Engineer: The target is a DUF2202 domain-containing protein from Rhodospirillales: MTCRRDMEPCGCSTPEGHGRCLTDAARAALLAALDMEYRAAAVYEAVLRRFGPMPPFTHVLRSEQRHAAVLGALLEGHGVAAPPSSYDPAQVSLPASLWEACEAAAAGKEASAERYDRDLLPAAEGHEEVRTVFLRLRDAALHCQLPAFRHWIELHRREEPTGDAA

The starting nanobody, numbered sequentially along its chain, is: QVQLVESGGRLVQTGGSLRLSCAASGDIFSIETIGWFRQAPGKEREFVAAILWATGTKYYADSVAGRFTISRDNAKNTVALQMNSLKPEDTAIYYCAAIDADGPVEGYAYWGQGTQVTVSS

The predicted pose of the binder on its target:
């Protein structure tokens, strides 16, 4: 038996190797979640540069920065160096209007939550600490961030008179 | 209720500098953000720069980044826009605007009357 190399041993593996070592799938899921937060933050920063800082984008940007910090700390706690963001707000393509940017942000939060459910949570099976963080971020997207964008859209809905009112 | 009054707009030469000031008065304790917008004839109003009141964080439109600097003087409840390396494209009416943290409306609810900046060739 001389096969020795398909994979490097996990650096956290010990005889008692008790749940601290990330599987390849869980590590990839953590990195993907972090990338999602970095991308969202760059988009929101671009919105603020183009249209001026205002809620909900200021509050959601701050939340994405906190979420990225949490994911980075989780990676570091499992011996994985957290990469910095590779996204440049100046290179982000935005819709022509703030209203369209807000609709895109809402759709982005829906897609983010779906990705947690479909891909990231299953990949983190067996890693309760990681899954707990993923569930919190998914819930923040669905129950805090998405409603904030939808509320903004509703408040700024164009209402046109049905008659010839002056 | 918040009142905003801009001052400092005038004619300047290309490459010149100008400082705008915005004085805030009234129920200013709930101000979240004060910013500058501008509108050239026949164009939509566009964002220029803003400062978040609580943190002092500054935001700039890409078209003015590196040339304009926003600052505040909390003792005088004023916000200033230092405009350097002015270009003819900077010609516009400049408006001061504020977000009220306690207001029901998301976005800039209070606006000044505007001050004209003209940059000649």
């Amino acid at each position: 038996m001389t096969c020795r190399r398909d994979m490097e041993p996990c650096g956290c593996s010990t005889p008692e190797g008790h749940g601290r070592c990330l599987t390849d799938a869980a590590r990839a899921a953590l990195l993907a979640a972090l990338d999602m937060e970095y991308r969202a933050a760059a988009v929101y920063e671009a919105v603020l540069r183009r249209f001026g800082p205002m809620p909900p984008f200021t509050h959601v940007l701050r939340s994405e920065q906190r979420h990225a910090a949490v994911l980075g700390a989780l990676l570091e706690g499992h011996g994985v160096a957290a990469p910095p963001s590779s996204y440049d707000p100046a290179q982000v393509s935005l819709p022509a209007s703030l209203w369209e940017a807000c609709e895109a942000a809402a759709a982005g939060k829906e897609a983010s939550a779906e990705r947690y459910d479909r891909d990231l949570l299953p990949a983190a099976e067996g890693h309760e600490e990681v899954r707990t963080v993923f569930l919190r971020l998914r819930d923040a997207a669905l129950h805090c961030q998405l409603p904030a964008f939808r509320h903004w859209i509703e408040l700024h809905r164009r209402e046109e008179p049905t008659g010839d009112a002056a | 209720q918040v009142q905003l009054v801009e001052s400092g707009g005038r004619l300047v030469q290309t490459g010149g500098s100008l400082r705008l000031s915005c004085a805030a008065s009234g129920d200013i304790f709930s101000i979240e953000t004060i910013g500058w917008f501008r509108q050239a004839p026949g164009k939509e109003r566009e964002f220029v720069a803003a400062i978040l009141w609580a943190t002092g964080t500054k935001y700039y439109a890409d078209s003015v980044a590196g040339r304009f600097t926003i600052s505040r003087d909390n003792a005088k409840n004023t916000v200033a826009l230092q405009m350097n390396s002015l270009k003819p494209e900077d010609t516009a009416i400049y408006y001061c605007a504020a977000i009220d943290a306690d207001g029901p409306v998301e976005g800039y609810a209070y606006w000044g009357q505007g001050t004209q900046v003209t940059v000649s060739s």

Analyst: All structures and binding effects here are computed, not measured.

Engineer: The first step is Y59E, in the binder's CDR2. Y59 has no reliable contacts, since the starting design's placement is uncertain. Is the result a stronger binder, a weaker binder or no change?

Analyst: A weaker binder, by prediction. Placement stays uncertain, so contacts can't explain it.

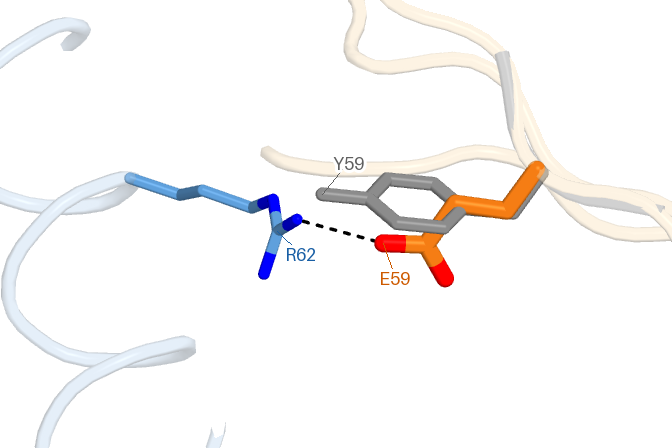
Y59E near target R62, with the old binder overlaid on the new pose, the old side chain gray, the new orange and target residues blue. Here and below, any dashes link polar atoms that lie close in one sampled model; the text follows the consensus of the predictions, so the two can differ.

Engineer: Back on the starting design, say whether A109I, in CDR3, raises binding. A109's contacts are equally uncertain.

Analyst: It does in the prediction, giving the best design so far. A pose emerges, though I109 makes no lasting target contact. It may support the loop.

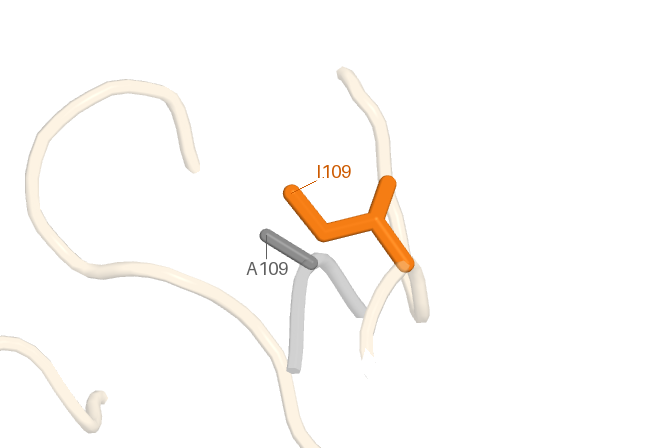
A109I, with no target residue close enough to draw.

Engineer: G103, in CDR3, has no consistent partner on the target. Is G103R neutral?

Analyst: No, it's predicted to be beneficial, and it stays. R103 finds no partner either, while binder E32 leaves target P55 and binder Y108 leaves target G52. Replacing flexible glycine may restrict the loop's shape.

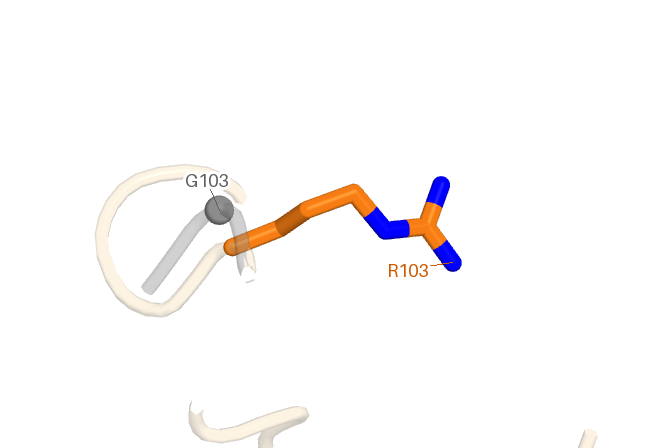
G103R, with no target residue in range.

Engineer: Next is V105A+Y108F, in CDR3. V105 touches target H151 and L155, and has backbone hydrogen bonds with W152 and H156. Y108 hydrogen-bonds to target P53's backbone and rests against M54. Stronger, weaker or unchanged?

Analyst: Weaker in the model, so both are dropped. A105 keeps only the H156 bond. F108 lies against target P53 and M54 but lacks the hydrogen-bonding hydroxyl. Either loss could matter.

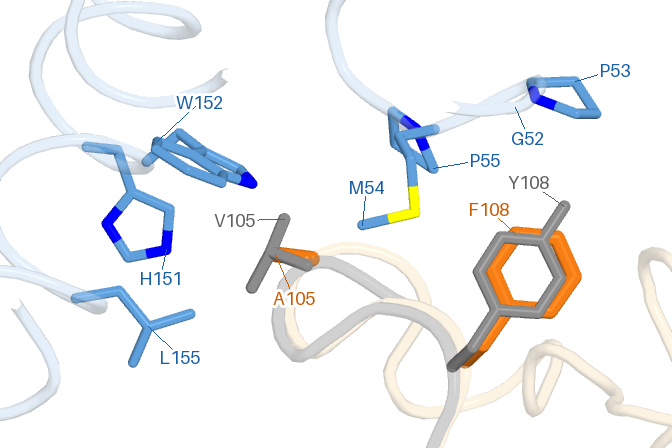
V105A+Y108F among target G52, P53, M54, P55, H151, W152 and L155.

Engineer: Y59 now rests against target L48 and P53. Does Y59S raise binding?

Analyst: It doesn't; predicted binding falls sharply and the pose becomes unreliable. Serine is probably too small to cover that nonpolar patch.

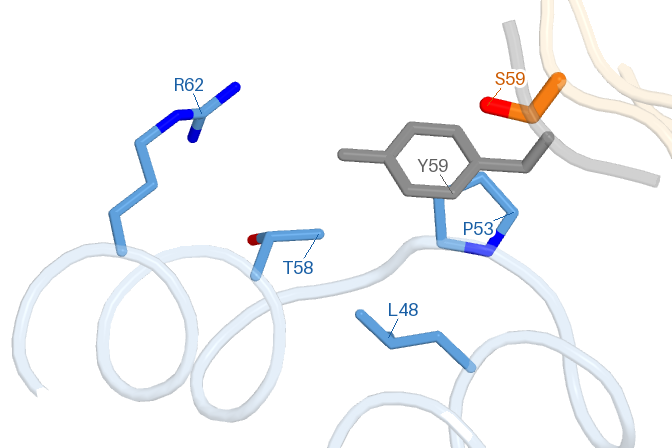
Y59S near target L48, P53, T58 and R62.

Engineer: Y59L+Y108F replaces both tyrosines, which touch target L48, P53 and M54 between them. Is that neutral?

Analyst: No, it's predicted to be very detrimental, with no dependable pose. Hydrophobic replacements seem insufficient, though neither edit can be blamed alone.

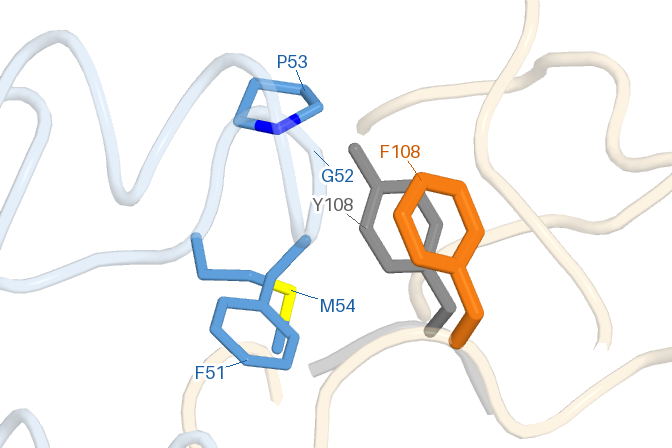
The Y108F edit near target F51, G52, P53 and M54.

Engineer: Sort T33I+D102V as stronger, weaker or unchanged. T33, in CDR1, grazes target P53, while D102, in CDR3, has no regular contact.

Analyst: Stronger, as computed, making this the best design so far. I33 settles against target P53, V102 has no partner, and binder V105 loses target H151. Isoleucine plausibly suits proline's nonpolar ring, but the credit can't be divided.

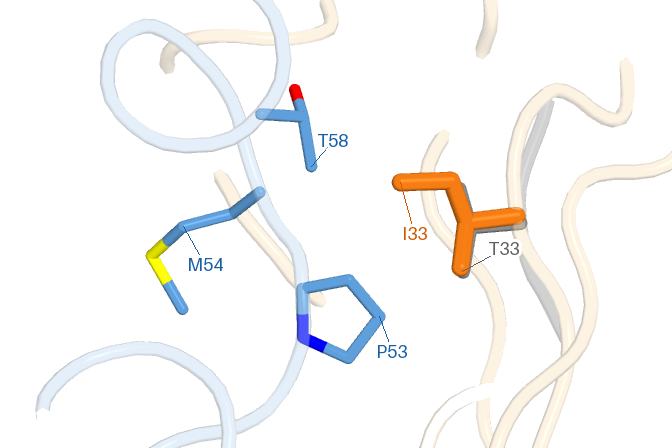
The T33I edit near target P53, M54 and T58.

Engineer: With I33 against target P53, say whether I33K raises binding.

Analyst: It doesn't; predicted binding drops steeply and placement becomes uncertain. Burying a charge beside proline is probably costly.

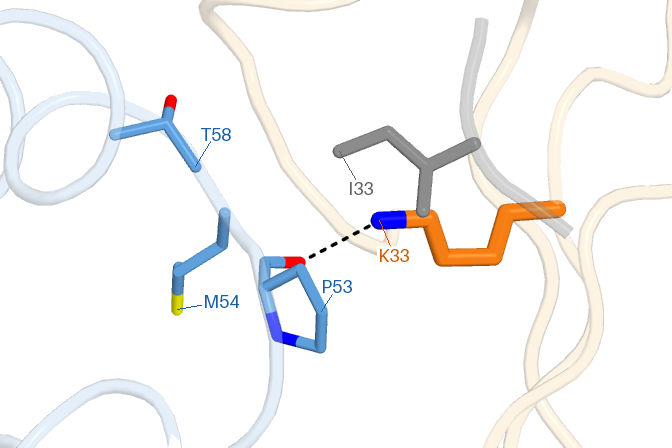
I33K near target P53, M54 and T58.

Engineer: Binder L52, in CDR2, only brushes target P53 and R62. Is L52G neutral?

Analyst: No, it's modelled as beneficial and carries forward. The glycine has no persistent target contact. Removing leucine may relieve crowding or let CDR2 relax.

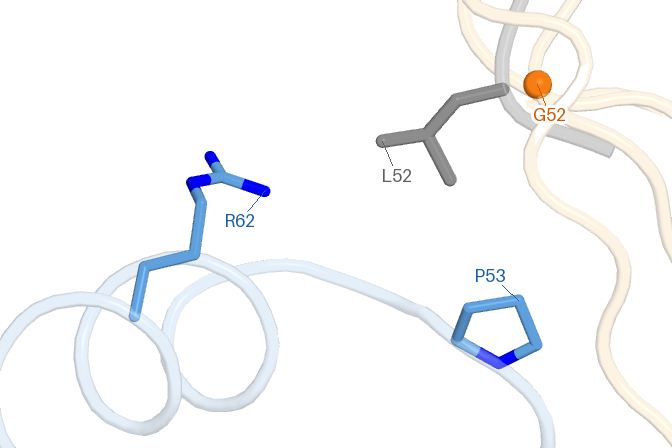
L52G near target P53 and R62.

Engineer: Y108 still bonds to target P53's backbone and touches M54. Is Y108R stronger, weaker or unchanged?

Analyst: Weaker, by prediction. The binder adopts a different pose, with R108 skimming target W152 and L155. Arginine apparently can't reproduce tyrosine's fit.

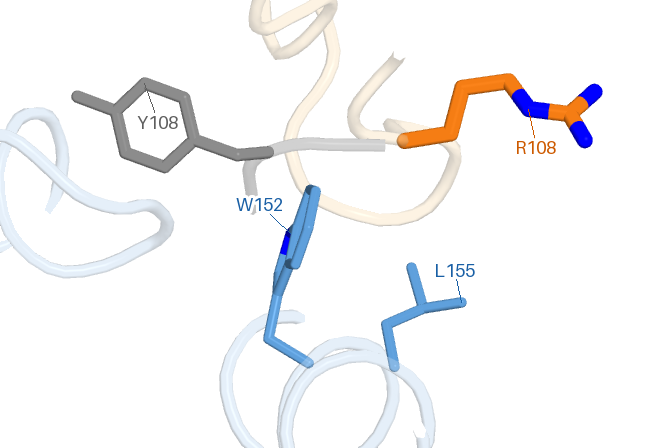
Y108R near target W152 and L155, with the old binder overlaid on the new pose.

Engineer: Does Y108L, replacing that same tyrosine, raise binding?

Analyst: It doesn't; computed binding is far lower. The pose shifts and L108 disengages. Binder P104 loses target P55, and binder V105 loses target L155 and its H156 bond. Tyrosine seems to anchor the surrounding loop.

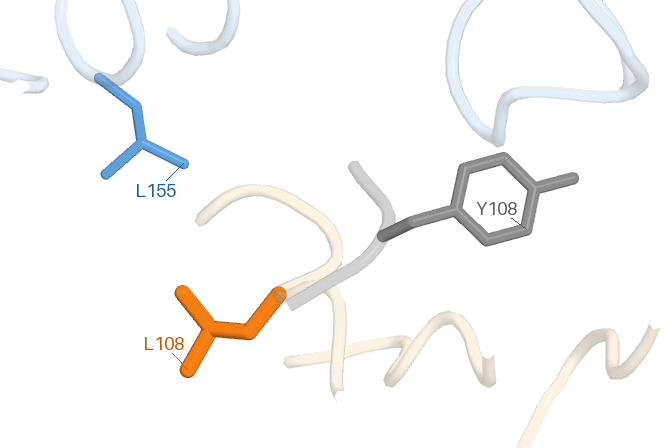
Y108L near target L155, with the old binder overlaid on the new pose.

Engineer: P104, in CDR3, sits against target P55. Is P104L neutral?

Analyst: No, it's predicted to be detrimental. L104 still touches target P55, so contacts don't explain it. Proline's rigidity may be what helps.

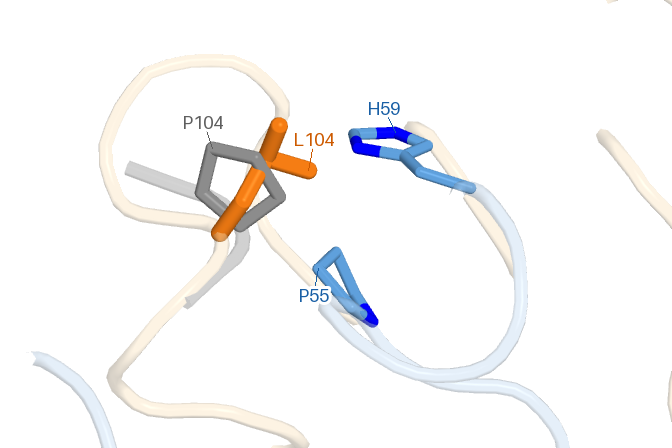
P104L near target P55 and H59.

Engineer: In the best design so far, V105 touches target H151 and L155, with a backbone hydrogen bond to H156. Is V105Q stronger, weaker or unchanged?

Analyst: Essentially unchanged in the prediction, so valine stays. Q105 retains only target H151, suggesting the other contacts aren't essential.

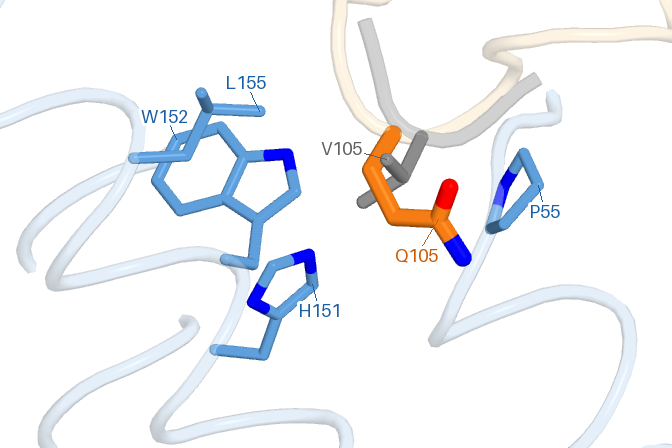
V105Q near target P55, H151, W152 and L155.

Engineer: Say whether Y59R raises binding, given tyrosine's contacts with target L48 and P53.

Analyst: It doesn't; it lowers predicted binding. R59 keeps target L48 and forms a salt bridge with E45, but loses P53. The charge pair apparently doesn't compensate for the ring.

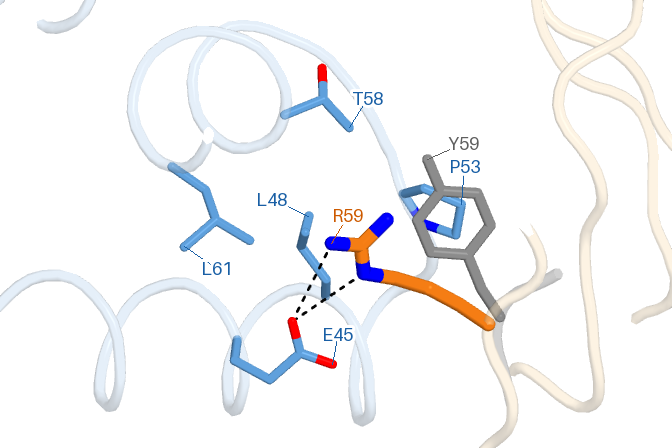
Y59R near target E45, L48, P53, T58 and L61.

Engineer: Is Y59S+V105N neutral? Y59 covers target L48 and P53, and V105 meets target H151, L155 and H156.

Analyst: No, it's modelled as detrimental. S59 touches only target P53, while N105 meets target W152 and keeps the H156 backbone bond. Serine's earlier result makes it a suspect, but this pair doesn't isolate it.

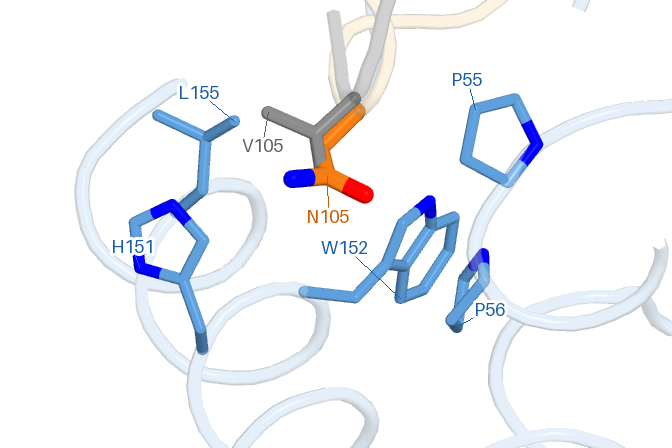
The V105N edit near target P55, P56, H151, W152 and L155.

Engineer: Sort I33V+Y108S as stronger, weaker or unchanged. Both old residues engage target P53, and Y108 also touches M54.

Analyst: Much weaker, by prediction. V33 keeps target P53, but S108 disengages and the pose moves. Binder P104 and E106 pick up target W152 and H156 respectively, while binder V105 loses its H156 bond. Losing tyrosine is the likelier cause, given the other edits there.

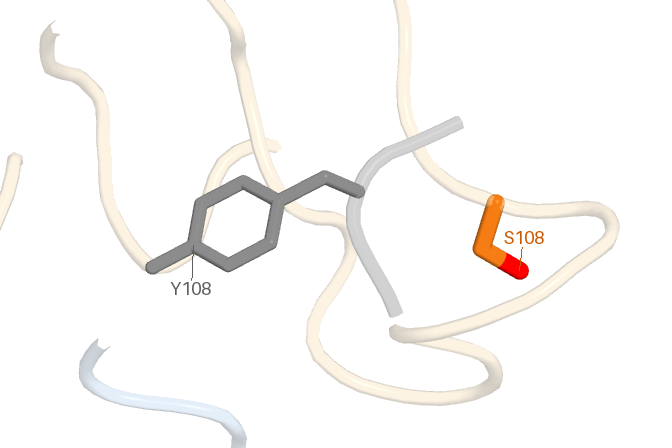
The Y108S edit, with the old binder overlaid on the new pose and no target residue in range.

Engineer: Binder W53, in CDR2, has no lasting target contact. Does W53E raise binding?

Analyst: It doesn't; predicted binding is about flat, so tryptophan stays. Glutamate finds no partner either, suggesting this position lies outside the interface.

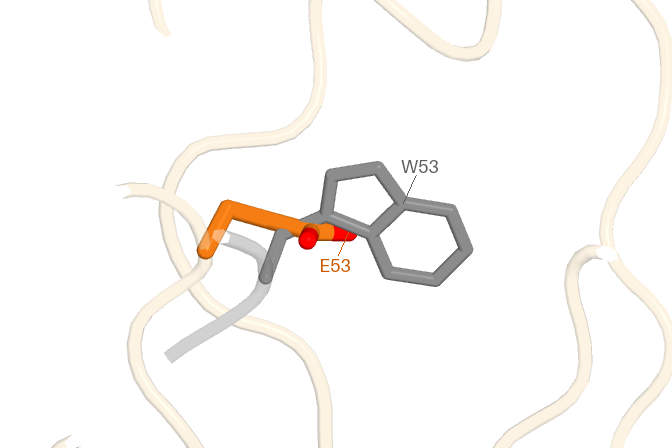
W53E, with no target residue close enough to draw.

Engineer: A50, in CDR2, lies against target P53. Is A50I neutral?

Analyst: No, it's predicted to be severely detrimental, and the pose becomes unreliable. There is probably no room for a larger side chain.

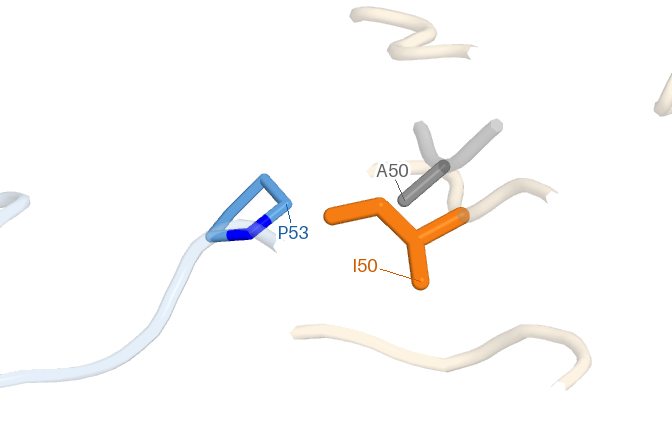
A50I beside target P53.

Engineer: Which design is best overall?

Analyst: The one carrying T33I+L52G+D102V+G103R+A109I. Its predicted binding is far better than the start's, with a confidently modelled interface.

Its sequence is: QVQLVESGGRLVQTGGSLRLSCAASGDIFSIEIIGWFRQAPGKEREFVAAIGWATGTKYYADSVAGRFTISRDNAKNTVALQMNSLKPEDTAIYYCAAIDAVRPVEGYIYWGQGTQVTVSS

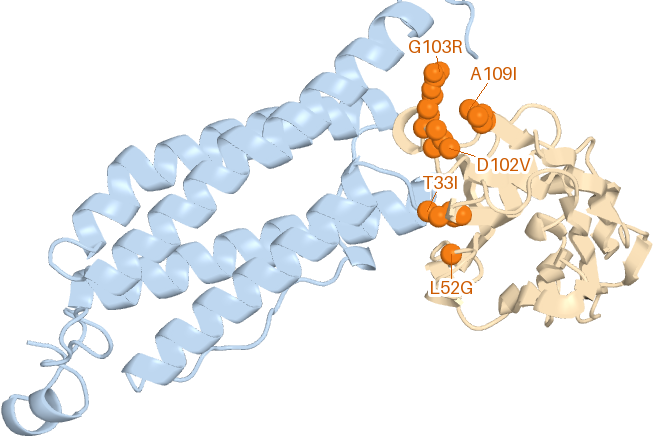
The final complex, with the target pale blue, the binder pale orange and side chains that differ from the start as orange spheres.

Engineer: What does this target want from a binder?

Analyst: The predictions favor a close, mostly nonpolar fit around the target's loop from G52 to P55, especially P53. Around that proline, the binder does best with hydrophobic I33, small A50, aromatic Y59, which also covers target L48, and Y108, which offers a hydroxyl to the backbone and a ring to target M54. Rigid P104 suits target P55. Binder position 105, against the target's H151 to H156 helix, takes valine or glutamine.

Other modelled contacts go untested by edits: binder I99 touches target M54, framework F47 spans target R49 and F51 to P53, and framework D62 forms a salt bridge with target R49.

The predictions also favor binder G52, R103 and I109, probably for indirect effects on loop shape or fit. They argue against lysine at binder position 33, bulk at 50, and replacing P104 or either Y59 or Y108, even to gain a salt bridge.